Replacements in a minibinder against a DUF1697 protein

The target was a DUF1697 domain-containing protein from Actinomycetes.

Target sequence: MTPPDEAYAALLRGIAPSGKNMSNAHLRGVFEGLGFERVSSVLASGNILFRAPAQDVPGLEASIEEALRSRLGIGGGTIIRTLGEMQGLLDRDPFAGLTHGPGTYLTATFLKAPLDVEPPTDPHPLTRIIGYDAAARAVLAVTDNSVPGTTGNWMAWLEKTHGRDITTRTWLTVQRIVAKLA

Starting minibinder: MKEKLEKYFEERSPYLSEKEKKIFKAIIDEYAGDASEEEKEFIQNVLGDSEAGSSFNLILSIIENFILENQ

Co-folded model of the target and the binder:
Amino acid sequence: MTPPDEAYAALLRGIAPSGKNMSNAHLRGVFEGLGFERVSSVLASGNILFRAPAQDVPGLEASIEEALRSRLGIGGGTIIRTLGEMQGLLDRDPFAGLTHGPGTYLTATFLKAPLDVEPPTDPHPLTRIIGYDAAARAVLAVTDNSVPGTTGNWMAWLEKTHGRDITTRTWLTVQRIVAKLA
Amino acid sequence: MKEKLEKYFEERSPYLSEKEKKIFKAIIDEYAGDASEEEKEFIQNVLGDSEAGSSFNLILSIIENFILENQ
Repeated sequence: MTPPDEAYAALLRGIAPSGKNMSNAHLRGVFEGLGFERVSSVLASGNILFRAPAQDVPGLEASIEEALRSRLGIGGGTIIRTLGEMQGLLDRDPFAGLTHGPGTYLTATFLKAPLDVEPPTDPHPLTRIIGYDAAARAVLAVTDNSVPGTTGNWMAWLEKTHGRDITTRTWLTVQRIVAKLA
Repeated sequence: MKEKLEKYFEERSPYLSEKEKKIFKAIIDEYAGDASEEEKEFIQNVLGDSEAGSSFNLILSIIENFILENQ
């Protein structure tokens, strides 16, 4: 019995849009070479969408990471979410009453492994963590850009336990990913 | 788009640390086709760094959103 097809988003770390071998065309080519279907991309920061039979996500991440390393020389990590996980994150509306814009950045930081500590509320003076979505394994943060002051590395507390197995996207990018993946 | 990105950088600079300014500037220079060899090398070093790589991912996502909103 073949598992049903699942829609996946690969959130790549360490993609520079003008980097050699890091174009969306190069990235999509690796995913297509792995046999994934309906491969597409969103923006230039390494958001690759595809369909494949439902399978073990850590195994997918490992296979994609190896293919990116061997074929393109890309050593950054890969974090996979299903459409269901991403849509569920949006449906829970974690930023209710807020709008992403020049004065207020809304971000989701996706984790490869579950978060095993309580997130700080104020990891930096201008950044507030409003929650952790366990189903999507995403830390949700609001950064205040309406006043002068550095935003700093508000992710430092998270990097202590997760290292480079995290990747951050704006809420607008998350919305674009879900819209295209659906 | 180059002029819009440079204006955007000027507007955001007061809110950025010195490292974040370098990252932001390097990214917009890449999009404008003006990235120096020093900036390209800087980006490669940042991509390999855990802490700086996290800042890079965030700043790139922000700049991408700006580009889409101003096309």

All structures and outcomes here were computed, and no affinity was measured.

With S54G/L68F in the starting binder, predicted binding went down. S54, in binder helix 4, had hydrogen-bonded to target R13 and E159 and rested against M155. Glycine has no hydroxyl and only grazed those residues, while the binder's F68 touched target L43 and R176 just as leucine had. The missing serine bonds were the likelier cost, although the two replacements were not tested apart. The start remained the working design.

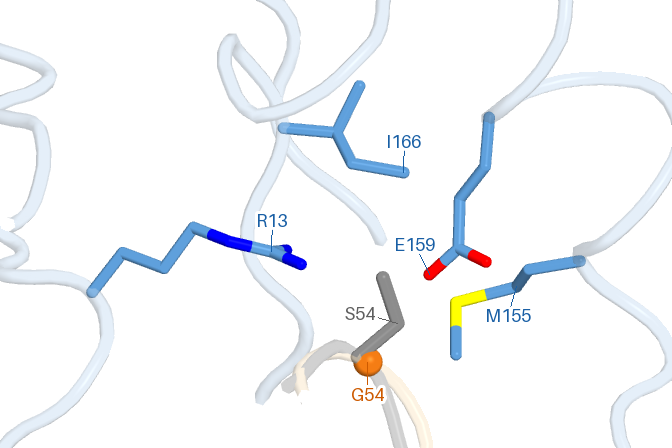
S54G near target R13, M155 and E159, with the old side chain gray, the new one orange and target residues blue. In every panel, a dashed line is a polar contact in that particular model; some don't hold up in repeat predictions, and the text doesn't count them.

The affinity prediction for Y15W/L58K/N65I was a steep decline from the working design. No reliable complex emerged, so only the old contacts offered clues. Binder Y15, in helix 1, had lain on target V147 and P148, L58 on target T168, and N65 had hydrogen-bonded to target T170 and T173. A larger ring, a charge at a packing position or the loss of the amide could each have hurt.

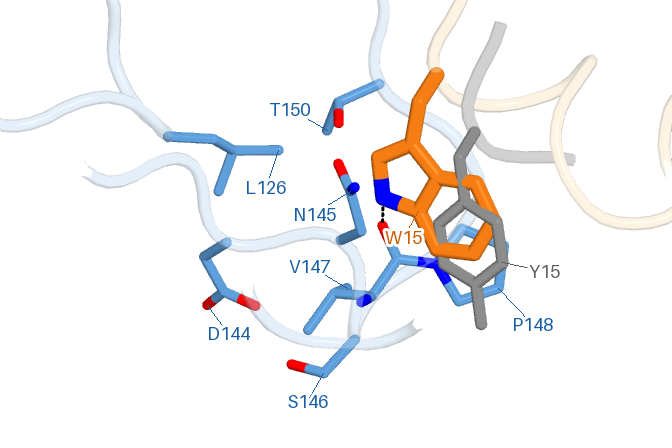
Y15W beside the target loop from D144 to T150.

Put simply, R12L/G53E was expected to make the binder stick less tightly. The glutamate, in the loop before helix 4, formed new salt bridges with target R13 and R164. In helix 1, however, leucine gave up the arginine's hydrogen bond and packing with target N145. That loss may have outweighed the charge pairs, or the loop may have missed glycine's flexibility.

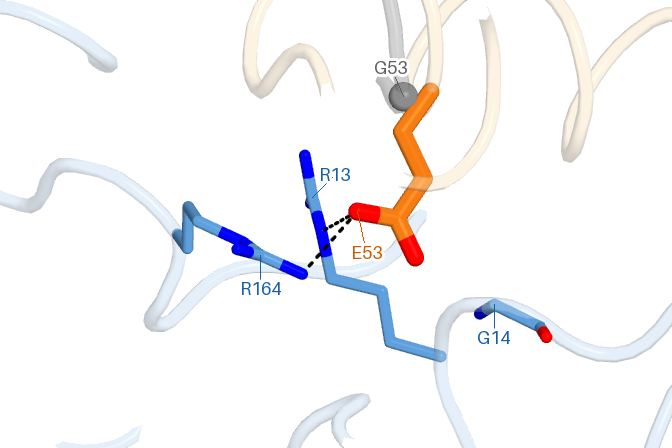
G53E with target R13, G14 and R164.

E20D/E30Q/L47P/S61A made predicted binding weaker. The shorter D20 lost a hydrogen bond to target T151, and A61 could not make the serine's bonds to target T170 and T173. Proline, which tends to disrupt helices, went into helix 3 and kept target G14 but lost M22. Binder Q30 still bonded to target S18, so the other three looked more suspect.

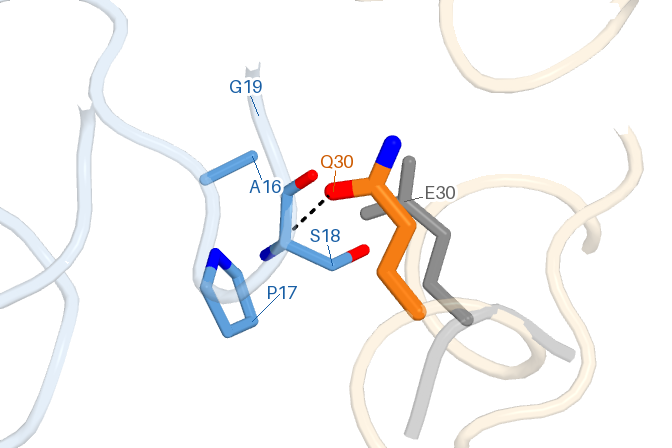
E30Q beside target A16, P17, S18 and G19.

What happened with S50V/F56I/E69S was that modelled binding fell. Binder V50 kept its backbone bond to target R13 and added packing on R164, and position 69 had hardly touched the target anyway. In helix 4, isoleucine lost the ring's contact with target A16 and only brushed I15, suggesting that position 56 needed more reach.

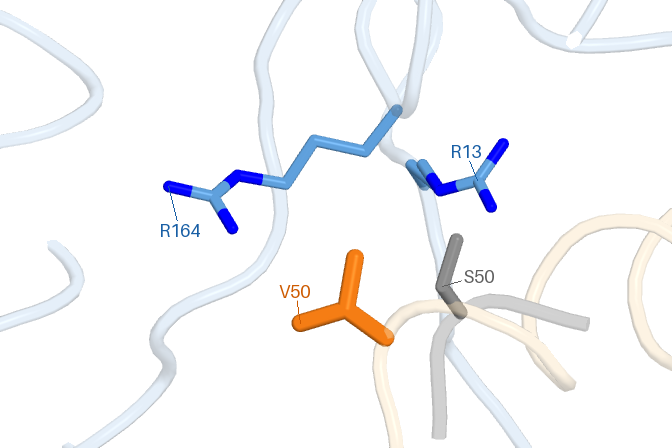
S50V near target R13 and R164, with the old binder overlaid on the new pose.

For Y31M/S50V/S54L, computed affinity dropped far below the working design's, and the mutant had no dependable pose. V50 had already been accommodated in a docked complex, which pointed toward the other replacements. Methionine removed the helix 2 ring that had rested on target P17, and leucine put a bulky hydrocarbon where serine had bonded to target R13 and E159.

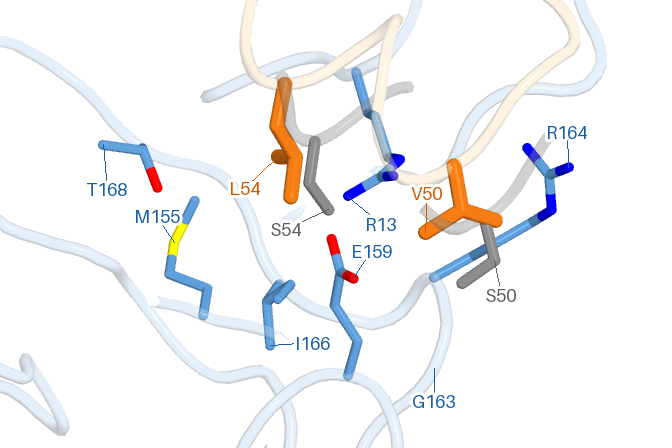
S54L and S50V near target R13, M155, E159 and R164.

F56Y/E64D was predicted to make the binder hold on much more tightly. Where phenylalanine had leaned on target A16, tyrosine packed on I15 and hydrogen-bonded to its backbone. Binder D64 preserved the glutamate's contacts, packing along target L43 to S45 and bonding to A44 and S45. The added hydroxyl offered one explanation and a shorter, less flexible acid another, but neither was isolated. Although helix 2 lost contacts with target P17 and S18, this mutant became the working design.

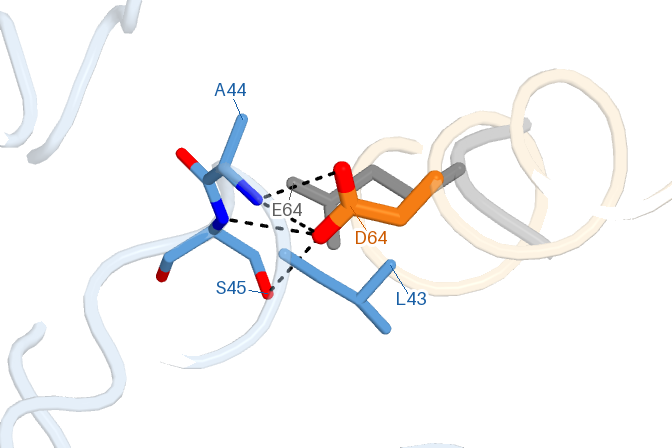
E64D against target L43, A44 and S45.

L47I/S54R/L60M made computed binding far weaker, with no convincing placement on the target. The replacements at 47 and 60 were conservative ones, at positions that had packed on target G14 and M22, and on P17 and S45, respectively. Arginine at binder position 54 seemed the harsher change, bringing a long, positive side chain next to the target's own R13.

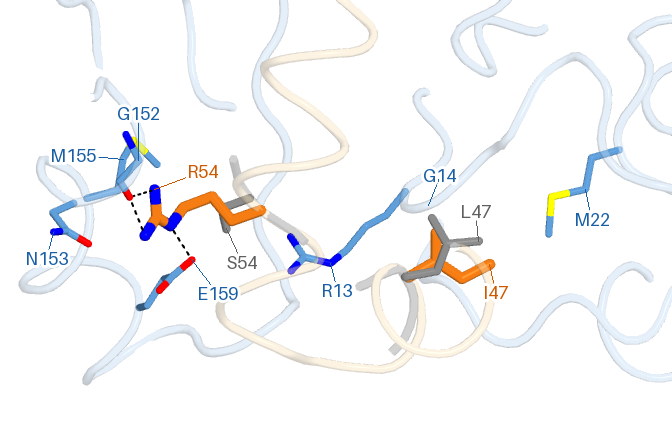
S54R and L47I near target R13, G14, M22 and E159.

Under Y15G/E30Y/L60M/D64I, predicted binding went down sharply, and again no trustworthy complex formed. Binder E30 had been only marginally in contact. Glycine, though, removed the ring lying on target N145 and V147, and isoleucine removed the carboxylate bonded to target A44 and S45. Either loss could plausibly have unseated the binder.

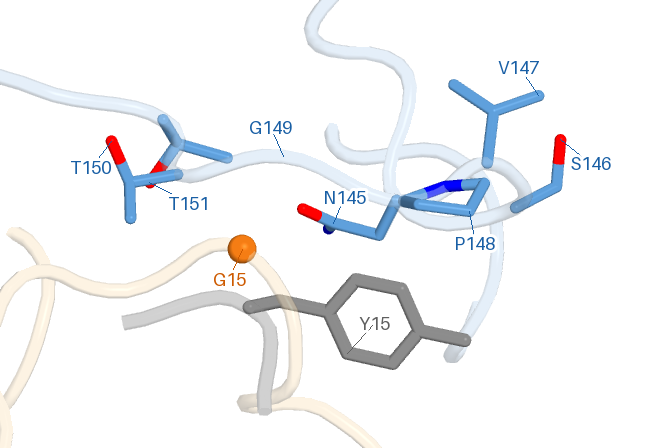
Y15G beside target N145 to T151, with the mutant overlaid on the earlier design's pose.

The affinity forecast for S17Q/N57D/L60Y was an improvement over the working design. Binder Q17, in the loop after helix 1, packed along target T150 to G152 and made a backbone bond with T151, where serine had scarcely made contact. D57 turned loose contacts into packing on target R13 and hydrogen bonds to G14 and T167, its charge probably suiting the nearby arginine. Binder Y60 covered more than leucine had, adding target I15, A16 and A44. Any of these could have helped, and all three were carried forward.

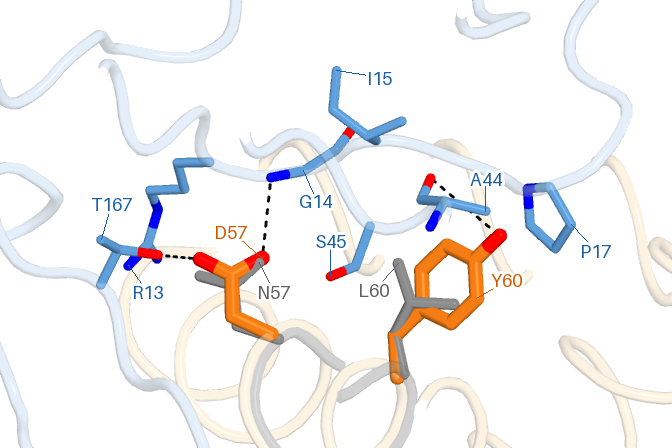
N57D and L60Y with target R13, G14, P17, S45 and T167.

In short, E20Y/G48Y/Y60V left the binder sticking far less tightly in the model. Binder Y20 retained the bond to the backbone of target N153, but Y48 lost glycine's backbone bond to target R164. Valine at 60 reached only target P17 and S45, and binder Q17 lost its bond to target T151. A short, branched residue may have filled position 60 poorly, though the damage was spread over several sites.

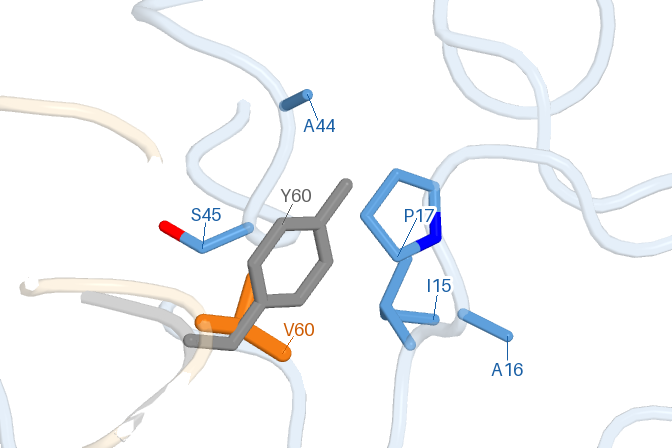
Y60V facing target I15, A16, P17, A44 and S45.

R12Y/S50Y/S54F weakened predicted binding greatly, and the binder shifted on the target. Neither new tyrosine held a steady contact, whereas binder R12 had bonded to the backbone of target P102 and N145, and S50 to target R13. F54 left target R13 and E159 for Y105, T151 and W154, and binder Y15 and Q17 lost their backbone bonds to target T151. The serine's site apparently had no room for a ring.

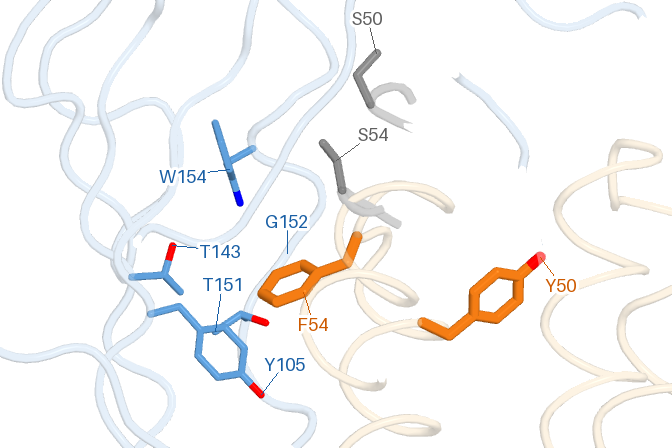
S54F and S50Y with target Y105, T151 and W154, the old binder overlaid on the new pose.

With Y15F/L47I/G53D/Y60M, expected binding went up. Binder F15 covered target N145 to P148 as tyrosine had, so the hydroxyl seemed dispensable. I47 regained target M22, D53 sat only loosely near target R13, and M60 kept target P17, A44 and S45 while giving up I15 and A16. The contacts did not clearly explain the gain. This mutant became the working design, showing that I47 and M60, both seen earlier in mutants that would not dock, could be tolerated.

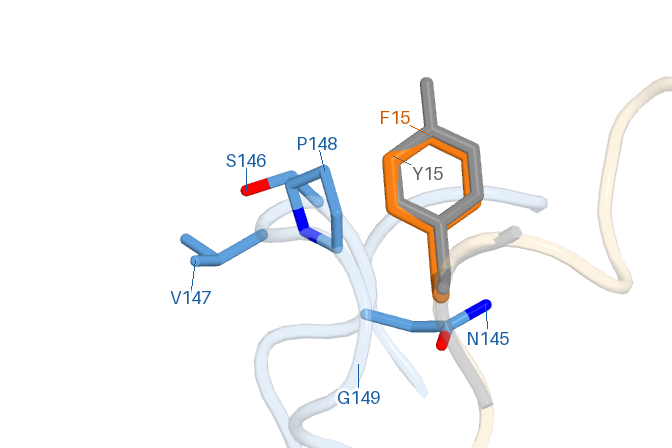
Y15F along target N145 to G149.

Computed affinity for F15Y/Q17S/E30A/D57E declined from that of the working design. Binder E57 kept the aspartate's bonds and added a salt bridge to target R169, while A30 lost a hydrogen bond to target S18. The two reversions accompanied a looser hold on the target loop, as Y15 lost a backbone bond to T150 and S17 lost the one to T151. The added charge pair apparently could not make up for these losses.

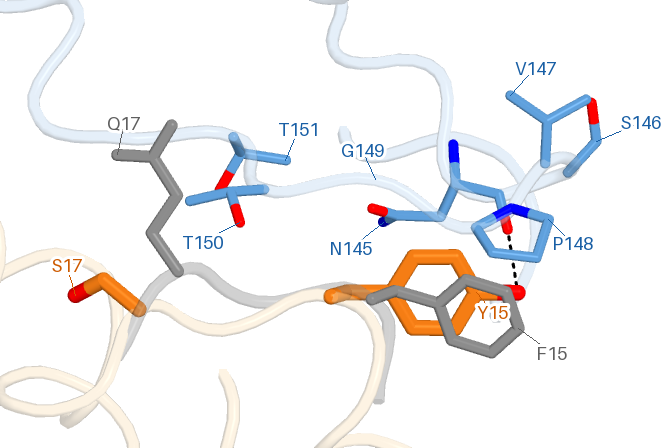
F15Y and Q17S beside target N145 to T151.

Simply put, L16K/G48A/L68M was predicted to loosen the binder's grip a great deal. Binder M68 kept target L43 and R176, and A48 lost only a faint contact with target R164. Lysine at 16 lay on target G149 and T150 instead of T151, and its neighbors suffered: binder P14 lost its backbone bond to target G149, and F15 came off N145 and S146. Leucine may have been holding this stretch in position.

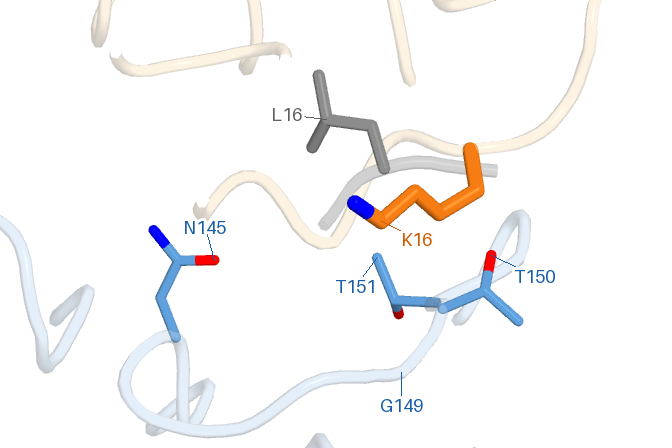
L16K near target N145, G149, T150 and T151.

Y31D/S54V/M60E/D64L made modelled binding much weaker and gave no credible pose. It put acids at two binder positions that had packed on target P17, and hydrocarbons at two that had hydrogen-bonded, 54 to target R13 and E159 and 64 to target A44 and S45. All four replacements ran against the local chemistry, so none could be singled out.

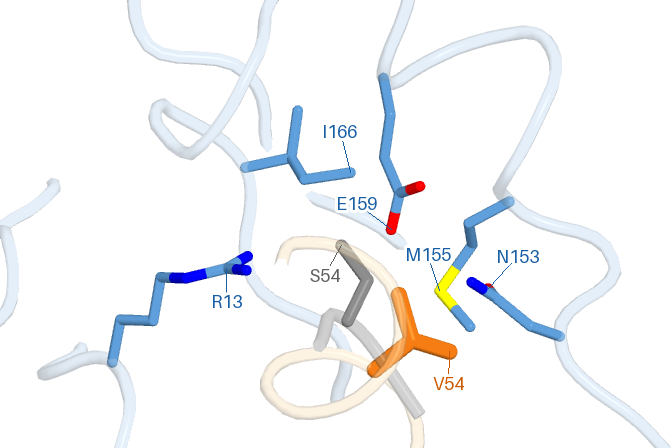
S54V near target R13, M155 and E159, with the mutant overlaid on the earlier design's pose.

What R12L/E20Q/Y56M/D57Q did to predicted binding was lower it steeply. Binder L12 lost the backbone bonds to target P102 and N145, Q20 the one to target N153, and M56 the one to target I15. Binder Q57 kept target T167 but exchanged G14 for T168. Binder D53 gained a salt bridge to target R13, yet Q17 came away from target T150 and T151. The combined loss of bonds to the target's backbone was the likely cause.

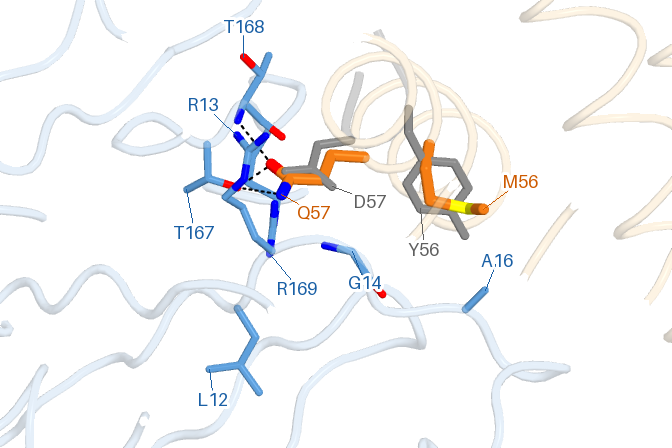
D57Q and Y56M near target R13, G14, A16, T167 and T168.

The best design overall was therefore the Y15F/L47I/G53D/Y60M mutant, which also carried S17Q, F56Y, N57D and E64D. It had a confidently modelled interface and was predicted to bind far better than the start.

Final sequence: MKEKLEKYFEERSPFLQEKEKKIFKAIIDEYAGDASEEEKEFIQNVIGDSEADSSYDLIMSIIDNFILENQ

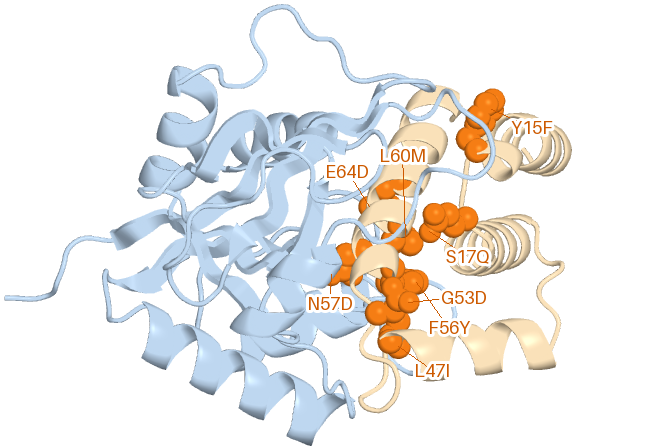
The final complex, with the target pale blue, the binder pale orange and side chains that differ from the start as orange spheres.

The predictions favored a binder whose helix 4 met the target's polar groups closely. That meant serine at 54 between target R13 and E159, tyrosine at 56 bonding to target I15, and aspartates at 57 and 64 for the backbone at target G14 and A44 to S45. Binder S61 and N65 supplied hydrogen bonds to target T170 and T173, while a sizeable uncharged side chain at 60, such as methionine, covered target P17. A second grip came from binder R12, an aromatic at 15, L16, Q17 and E20, running along target N145 to N153.

The predictions disfavored trading those hydrogen bonds for hydrocarbon, putting charges at packing positions, and counting on a new salt bridge to repay lost contacts. Every mutant that replaced binder S54, R12 or G48 also fared worse, although each carried other replacements, so these preferences remained inferences.